# Fitting a minibinder to a bacterial tautomerase-like domain

An exposed β-strand poses two chemical problems at once. Its backbone needs hydrogen-bond partners in the right places, while the greasy side chains around it need a complementary surface. The target here, a bacterial 4-oxalocrotonate tautomerase-like domain-containing protein, offers such a strand, flanked by helices carrying both hydrophobic and charged residues.

The target sequence: MPVITIQVIKGVVLTSPEQKRELLKKMTDTFISVVGDVARPYTYCIIQETPVMEWSIAGTPLPDLPFLYGPEYAVMHKTSNELMRKYIESQANPSPTPSSNGGSAASSDSRKRAQAVWEGG

The starting 67-residue minibinder: DSFINIDIILFPSNEDLRASLEEEIEELKKKIDENPDDEEARRKLKIALAILELMKEIGGSAIIRIS

Co-folded model of the target and the binder:
Amino acid sequence: MPVITIQVIKGVVLTSPEQKRELLKKMTDTFISVVGDVARPYTYCIIQETPVMEWSIAGTPLPDLPFLYGPEYAVMHKTSNELMRKYIESQANPSPTPSSNGGSAASSDSRKRAQAVWEGG
Amino acid sequence: DSFINIDIILFPSNEDLRASLEEEIEELKKKIDENPDDEEARRKLKIALAILELMKEIGGSAIIRIS
């Protein structure tokens, strides 16, 4: 059952019920256009508004991040993507580990999830 | 059969962030092309790109996670 959750800062970007209604429809139509119309009756789409003080990036609440709308955030995001990419590469060619069961399946799952995030972003 | 979750974080439009995210998307496409065995990752990328275009139409920048 497909579930699409759109998290947005309360009162930002989506400021009217009409915008939300339009987004719910367009998002569902967009998803169905890729996966096929048979999924439509099983597709849930949820808009979740969250106040700014209930968000954080790297442990810092959004009101305390003056760069959210500036070039500094873009640089930090690009740097974080590079670090994540290097981490994934290190898991593909690990140094021999003497004690870990490795969680090779867990490492593979983590790699796929990390890739999906970056590919979506 | 499969349980698909799509988590979207929608921000106000930010030209610098958008440009950086678009560059990262292109790099990730190249990496997916080098790893062709994962049909699920290809489908997820197609979904993410389609949703990202919709987010741009509404004036936002988005981070998308599909699991």

Every structure here is a prediction, and every verdict on binding is drawn from those models, with nothing measured.

The binder pairs its first strand with the target's and rests two helices alongside. Each mutant is made from the template, the best design so far, and compared with it. Mutations are always in the binder, and target residues are labelled as such.

## Isoleucine 47 to leucine, alanine 48 to tryptophan

In the second helix, Ile47 nestles against target Phe31, Val34 and Val35, while Ala48 has no steady partner. The pair is predicted to be severely damaging, and no reliable complex emerges. Tryptophan's bulk is the likelier culprit, though the mutations are not separated.

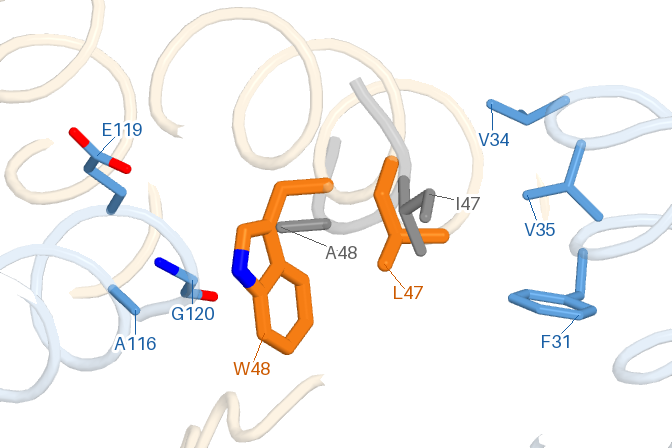
Isoleucine 47 to leucine and alanine 48 to tryptophan, overlaid on the template's pose near target Phe31, Val34 and Val35, with old side chains gray, new ones orange and target residues blue. Here and below, any dashes link polar atoms that lie close in one sampled model; the text goes by what most predictions agree on, which may be fewer bonds.

## Aspartate 1 to serine, asparagine 5 to leucine

Asp1 is free of the target, and Asn5, in the first strand, grazes target Val3. This mutant scores above the template and replaces it. Ser1 stays unengaged, but Leu5 settles against Val3. A hydrocarbon plausibly suits that valine better than a polar amide does.

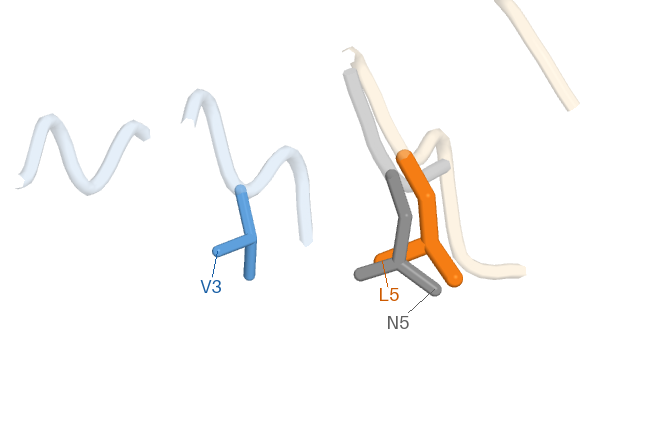
Asparagine 5 to leucine, beside target Val3.

## Isoleucine 4 to valine, isoleucine 6 to alanine

Both strand residues hydrogen-bond to the target's backbone. Ile4 also touches target Pro2, and Ile6 meets target Ile4 and Phe31. Trimming them is predicted to be strongly deleterious, leaving the binder without a dependable placement. Smaller side chains probably hollow out the packing that supports the strand pairing.

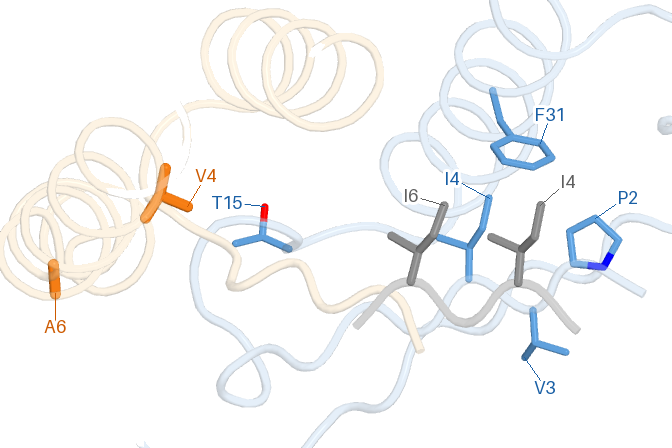
Isoleucine 4 to valine and isoleucine 6 to alanine, overlaid on the template's pose near target Pro2, Val3, Ile4 and Phe31.

## Phenylalanine 3 to leucine, isoleucine 4 to arginine

Phe3, just before the strand, leans on target Met1, while Ile4 meets target Pro2 and Val3. The mutant is predicted to bind far worse, and its position is unresolved. Arginine may bring charge into a greasy seam, although losing the aromatic ring could also matter.

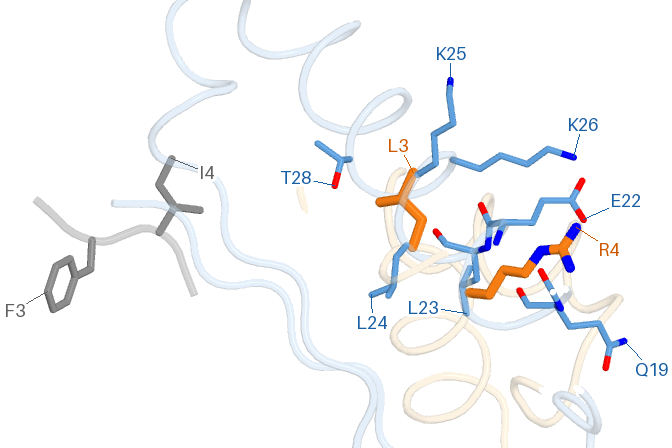
Phenylalanine 3 to leucine and isoleucine 4 to arginine, overlaid on the template's pose with target Glu22, Leu23 and Lys26.

## Aspartate 16 to glutamate, alanine 41 to isoleucine

Asp16, in the first helix, touches target Pro71. Ala41, in the second, has no steady contact. The combination is predicted to be advantageous and becomes the template.

Glu16 keeps Pro71, and Ile41 reaches target Gln91 and Ala92. Elsewhere, Ile4, Glu24 and Arg43 gain target Phe31, Asn81 and Val35 respectively, while Ile58 loosens from target Leu23. The larger hydrophobic residue at 41 may extend the interface, but neither mutation is tested alone.

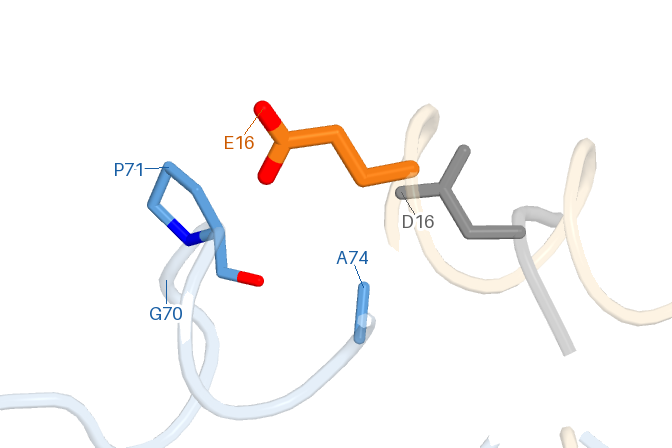
Aspartate 16 to glutamate, near target Gly70, Pro71 and Ala74.

## Serine 2 to asparagine, lysine 46 to arginine

Ser2 skims target Met1, and Lys46, in the second helix, brushes target Val34. The predicted effect is neutral, so the template stays. Arg46 sits more firmly on Val34, Ala48 picks up target Met84, and Asn2 remains marginal. Both swaps largely preserve the original chemistry.

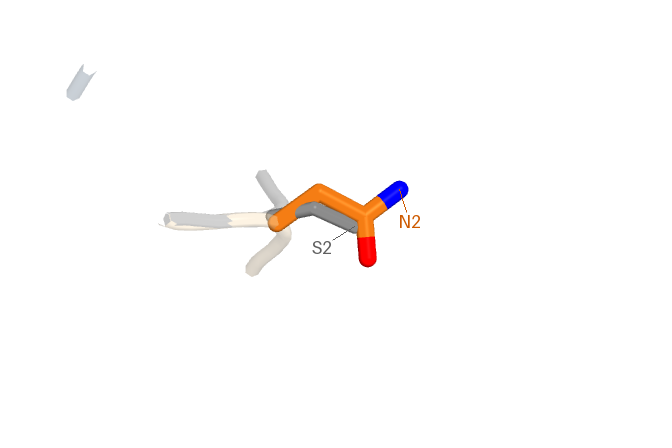
Serine 2 to asparagine, with the old binder overlaid on the new pose.

## Serine 2 to asparagine, glutamate 24 to glutamine

Ser2 lies loosely by target Met1. Glu24, in the first helix, touches target Asn81 and forms a salt bridge with target Arg85. This mutant scores below the template.

Asn2 gains a backbone hydrogen bond to Met1, but Gln24 trades its partners for target Lys78. Glu27 also loses Arg85, and Leu45 loses target Ile88. Since Asn2 just appeared in a neutral mutant, glutamine may be favoring a poorer helix arrangement, which need not mean the salt bridge is essential.

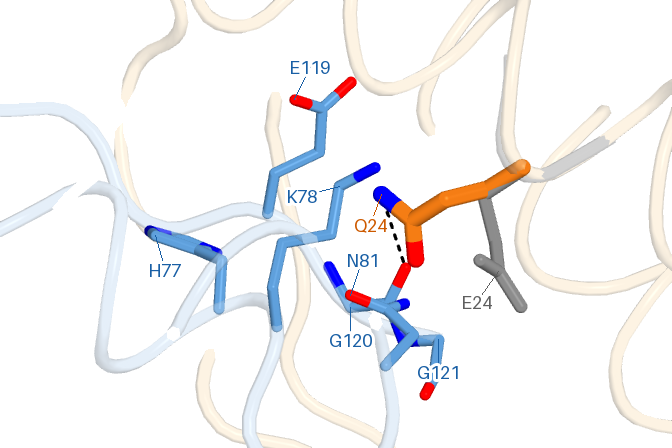
Glutamate 24 to glutamine near target His77, Lys78 and Asn81, with the old binder overlaid on the new pose.

## Lysine 46 to arginine, isoleucine 58 to leucine

These second-helix residues lightly touch target Val34 and Leu23 respectively. Together the mutations are predicted to be deleterious. Leu58 grazes target Glu22, Leu23 and Lys26, Ala48 gains target Met84, and Pro12 loses target Tyr69. Arg46 was tolerated earlier, so leucine's shape is suspect, but the contacts give no clear explanation.

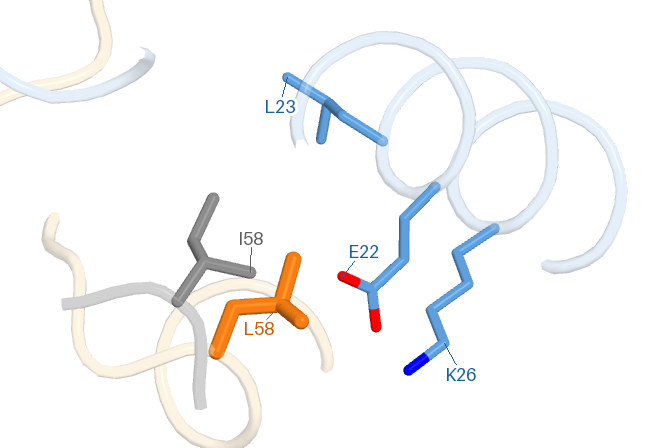
Isoleucine 58 to leucine, near target Glu22, Leu23 and Lys26.

## Leucine 5 to arginine, isoleucine 9 to leucine

Along the strand, Leu5 covers target Val3 and Ile9 rests on target Trp55. The mutant is predicted to bind worse.

Arg5 hardly reaches Val3, while Leu9 keeps Trp55 and adds target Gln7. Phe11 and Lys31 lose target His77 and Glu89, and Glu24 swaps its salt bridge for a hydrogen bond to target Asn81. Arginine probably covers valine poorly, and leucine favors strands less than isoleucine does.

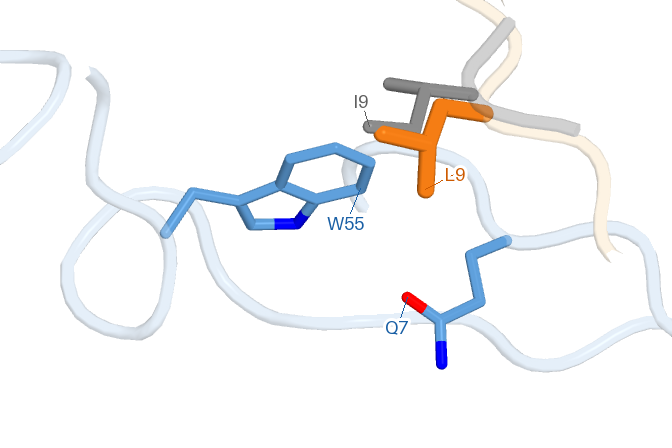
Isoleucine 9 to leucine, beside target Gln7 and Trp55.

## Isoleucine 9 to leucine, lysine 31 to glutamate

Ile9 contacts target Trp55, and Lys31, in the first helix, lies against target Glu89. This pair scores far below the template, with no trustworthy docking. Glu31 could repel Glu89, compounding any cost of Leu9.

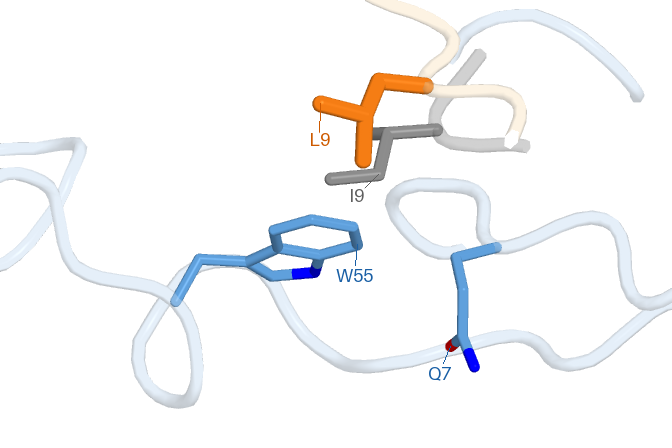
Isoleucine 9 to leucine, overlaid on the template's pose by target Gln7 and Trp55.

## Leucine 5 to isoleucine, isoleucine 8 to tryptophan

Leu5 touches target Val3. Ile8 pairs with the backbone of target Thr5 and Gln7 and fits against target Ile6 and Met27. The predicted damage is large, and the complex cannot be modelled reliably. Tryptophan probably overfills this enclosed spot, whereas the change at 5 is chemically mild.

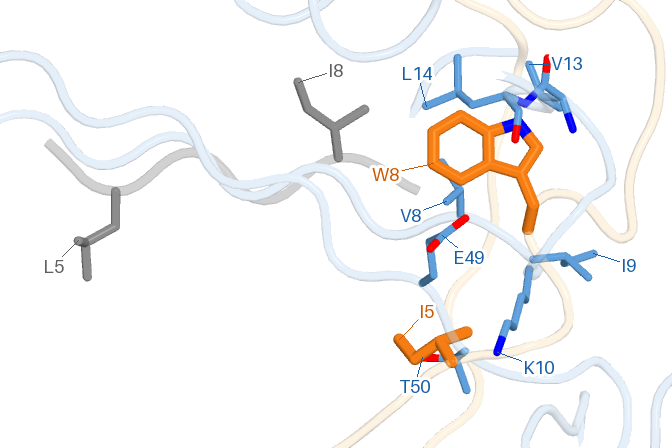
Leucine 5 to isoleucine and isoleucine 8 to tryptophan, overlaid on the template's pose with target Val8, Ile9 and Val13.

## Alanine 19 to lysine, lysine 46 to arginine

Ala19, in the first helix, has no target partner, and Lys46 just reaches target Val34. The pair is predicted to be tolerated, without displacing the template. Lys19 stays clear, presumably in solvent. Arg46 rests on Val34 and Ala48 gains target Met84, again without evident benefit.

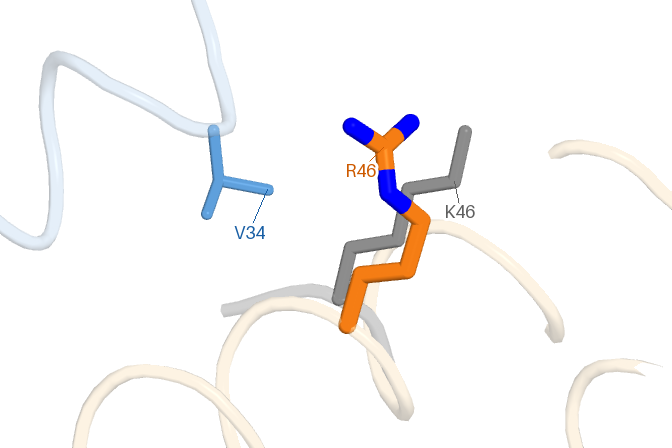
Lysine 46 to arginine, beside target Val34.

## Leucine 5 to phenylalanine, isoleucine 47 to leucine

Leu5 meets target Val3, and Ile47 spans target Phe31, Val34 and Val35. The mutant scores about level with the template. Phe5 keeps Val3, Leu47 keeps all but Val35, and Pro12 loses target Tyr69. Both positions apparently accept another hydrophobic shape, which points to Trp48 as the first mutant's problem.

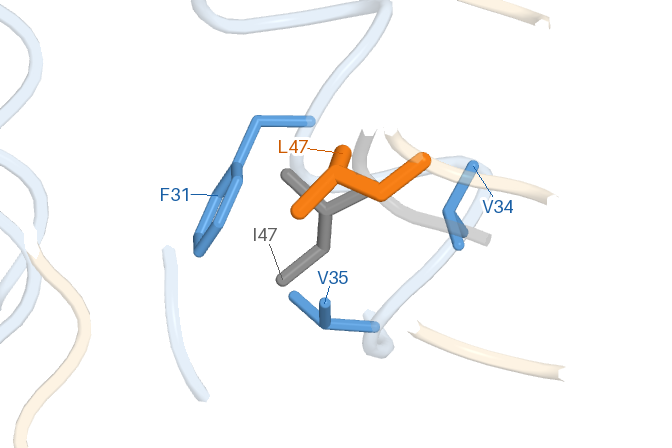
Isoleucine 47 to leucine, among target Phe31, Val34 and Val35.

## Aspartate 38 to valine, alanine 48 to tyrosine

Neither Asp38, in the loop between the helices, nor Ala48 steadily touches the target. Replacing them is predicted to be damaging. The new residues find no partners either. Leu10 gains target Leu14, but Phe11, Glu16 and Leu17 lose target His77, Pro71 and Tyr73. The effect looks indirect, perhaps from crowding at 48 or an altered loop.

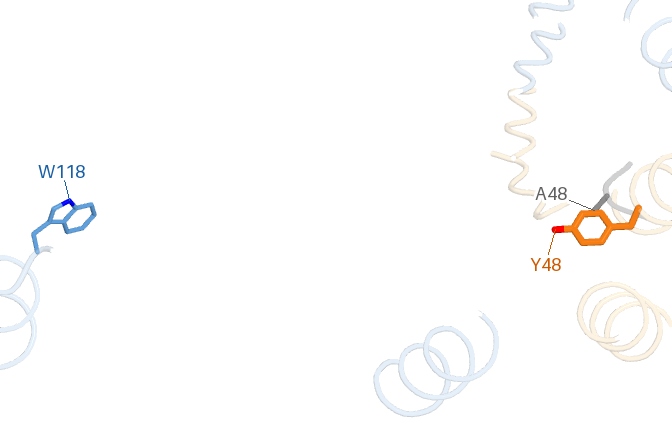
Alanine 48 to tyrosine, with target Trp118.

## Isoleucine 9 to leucine, proline 12 to aspartate

Ile9 touches target Trp55, and Pro12, just past the strand, tucks against target Val12, Val13 and Tyr69. Predicted binding is far worse, with no credible pose. Aspartate likely suits this nonpolar nook badly, though Leu9 appears only in losing mutants and may share the blame.

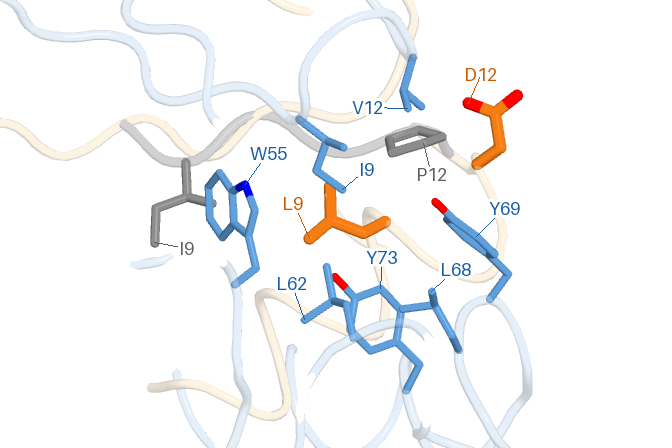
Isoleucine 9 to leucine and proline 12 to aspartate, overlaid on the template's pose near target Val12, Trp55 and Tyr69.

## Leucine 28 to isoleucine, isoleucine 58 to threonine

Leu28, in the first helix, has no steady contact, and Ile58 skims target Leu23. The prediction is essentially unchanged, so the template stands.

The binder shifts, with Thr58 grazing target Val13. Leu10 and Met55 gain target Leu14 and Met27, while Ile4, Asn14 and Glu16 lose target Phe31, Tyr69 and Pro71. These gains and losses may offset each other.

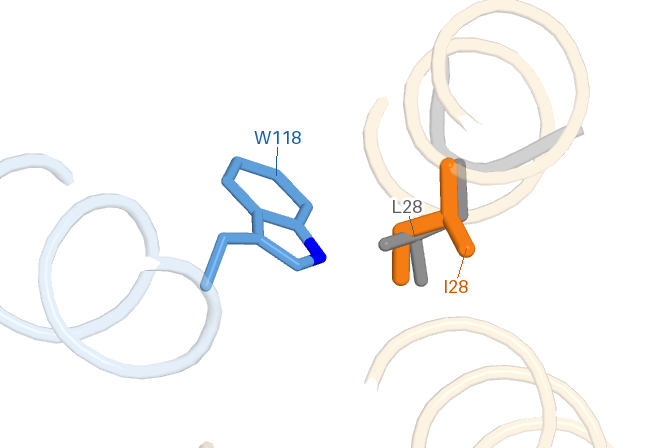
Leucine 28 to isoleucine with target Trp118, the old binder overlaid on the new pose.

## Glutamate 24 to glycine, isoleucine 66 to valine

Glu24 engages target Asn81 and Arg85, while Ile66, in the second strand, is unengaged. This pair is predicted to be neutral and is not carried forward.

The pose moves, Gly24 touches nothing, and Val66 brushes target Ala114. Glu16, Glu23 and Glu27 lose target Pro71, Lys78 and Arg85. The salt bridges thus look dispensable in this pose, and the contacts do not explain why the glycine mutant fares better than the glutamine one.

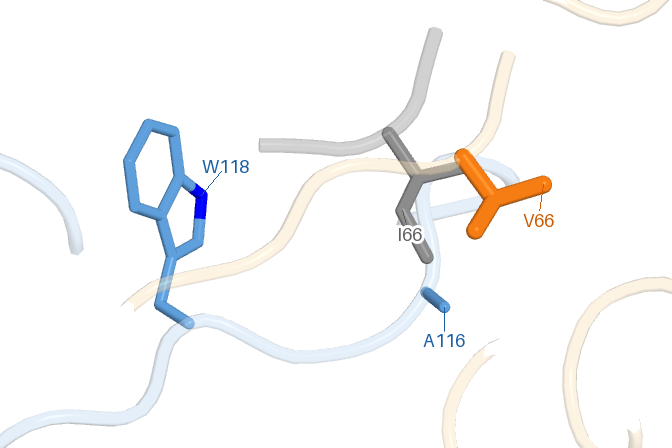
Isoleucine 66 to valine, near target Ala116 and Trp118.

## Aspartate 7 to asparagine, isoleucine 63 to methionine

Asp7, in the first strand, grazes target Thr5, and Ile63, in the second, meets target His77. The mutant scores alongside the template, which is retained. Both contacts survive, probably because the replacements are similar in size. Other contacts reshuffle, with Glu24 leaving target Asn81 and approaching the like-charged target Glu119.

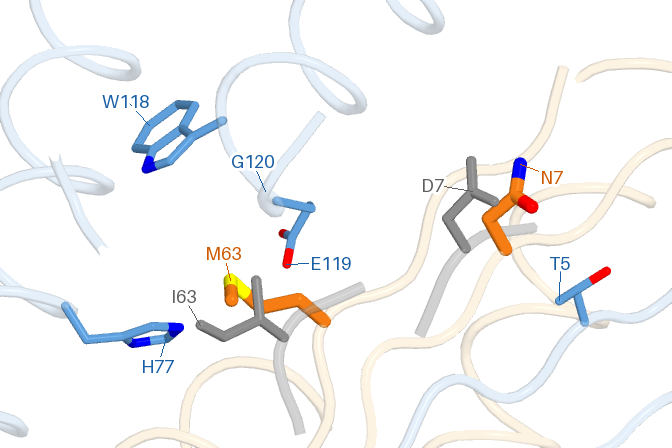
Aspartate 7 to asparagine and isoleucine 63 to methionine, near target Thr5 and His77.

## Aspartate 7 to alanine, leucine 54 to proline

Asp7 lightly touches target Thr5, while Leu54, in the second helix, lies against target Lys26 and Met27. The mutations are predicted to be highly deleterious, and no convincing complex forms. Proline lacks the backbone NH a helix needs, so it probably distorts this one while removing leucine's packing.

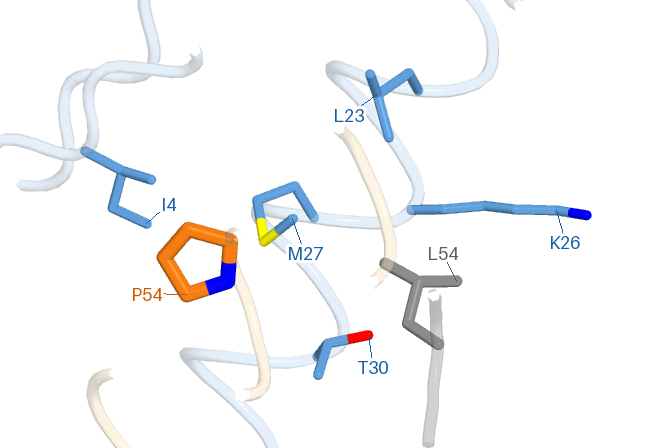
Aspartate 7 to alanine and leucine 54 to proline, overlaid on the template's pose near target Leu23, Lys26 and Met27.

## The final design

The best design carries aspartate 1 to serine, asparagine 5 to leucine, aspartate 16 to glutamate and alanine 41 to isoleucine. It is predicted to bind far better than the start, through a confidently modelled interface.

Its sequence: SSFILIDIILFPSNEELRASLEEEIEELKKKIDENPDDEEIRRKLKIALAILELMKEIGGSAIIRIS

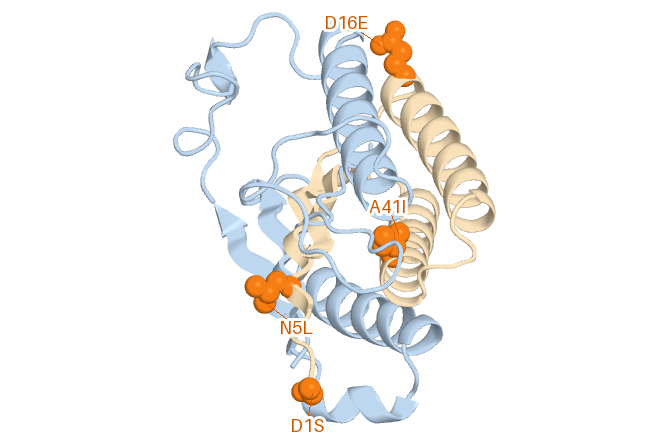
The final complex, with the target pale blue, the binder pale orange and side chains changed from the start as orange spheres.

## What this target wants

The predictions favor a binder strand paired with target Val3, Thr5 and Gln7 and lined with well-fitted hydrophobic residues: isoleucine at binder positions 4, 6, 8 and 9, leucine at 10, and leucine or phenylalanine at 5. Phe11 and Pro12 continue this surface toward target Trp55 and Tyr69.

On the second helix, they favor aliphatic residues at 47, 51 and 54, covering the target helix from Lys26 to Val35, and plausibly Ile41 reaching target Gln91 and Ala92. The charged rim is more negotiable, although Lys31 beside target Glu89 looks worth keeping.

Because mutations came in pairs, individual blame remains an inference. Still, the predictions argue against shrinking Ile4 and Ile6 together, adding charge at 4, 5 or 12, placing large aromatics at 8 or 48, using leucine at 9, or putting proline in the second helix.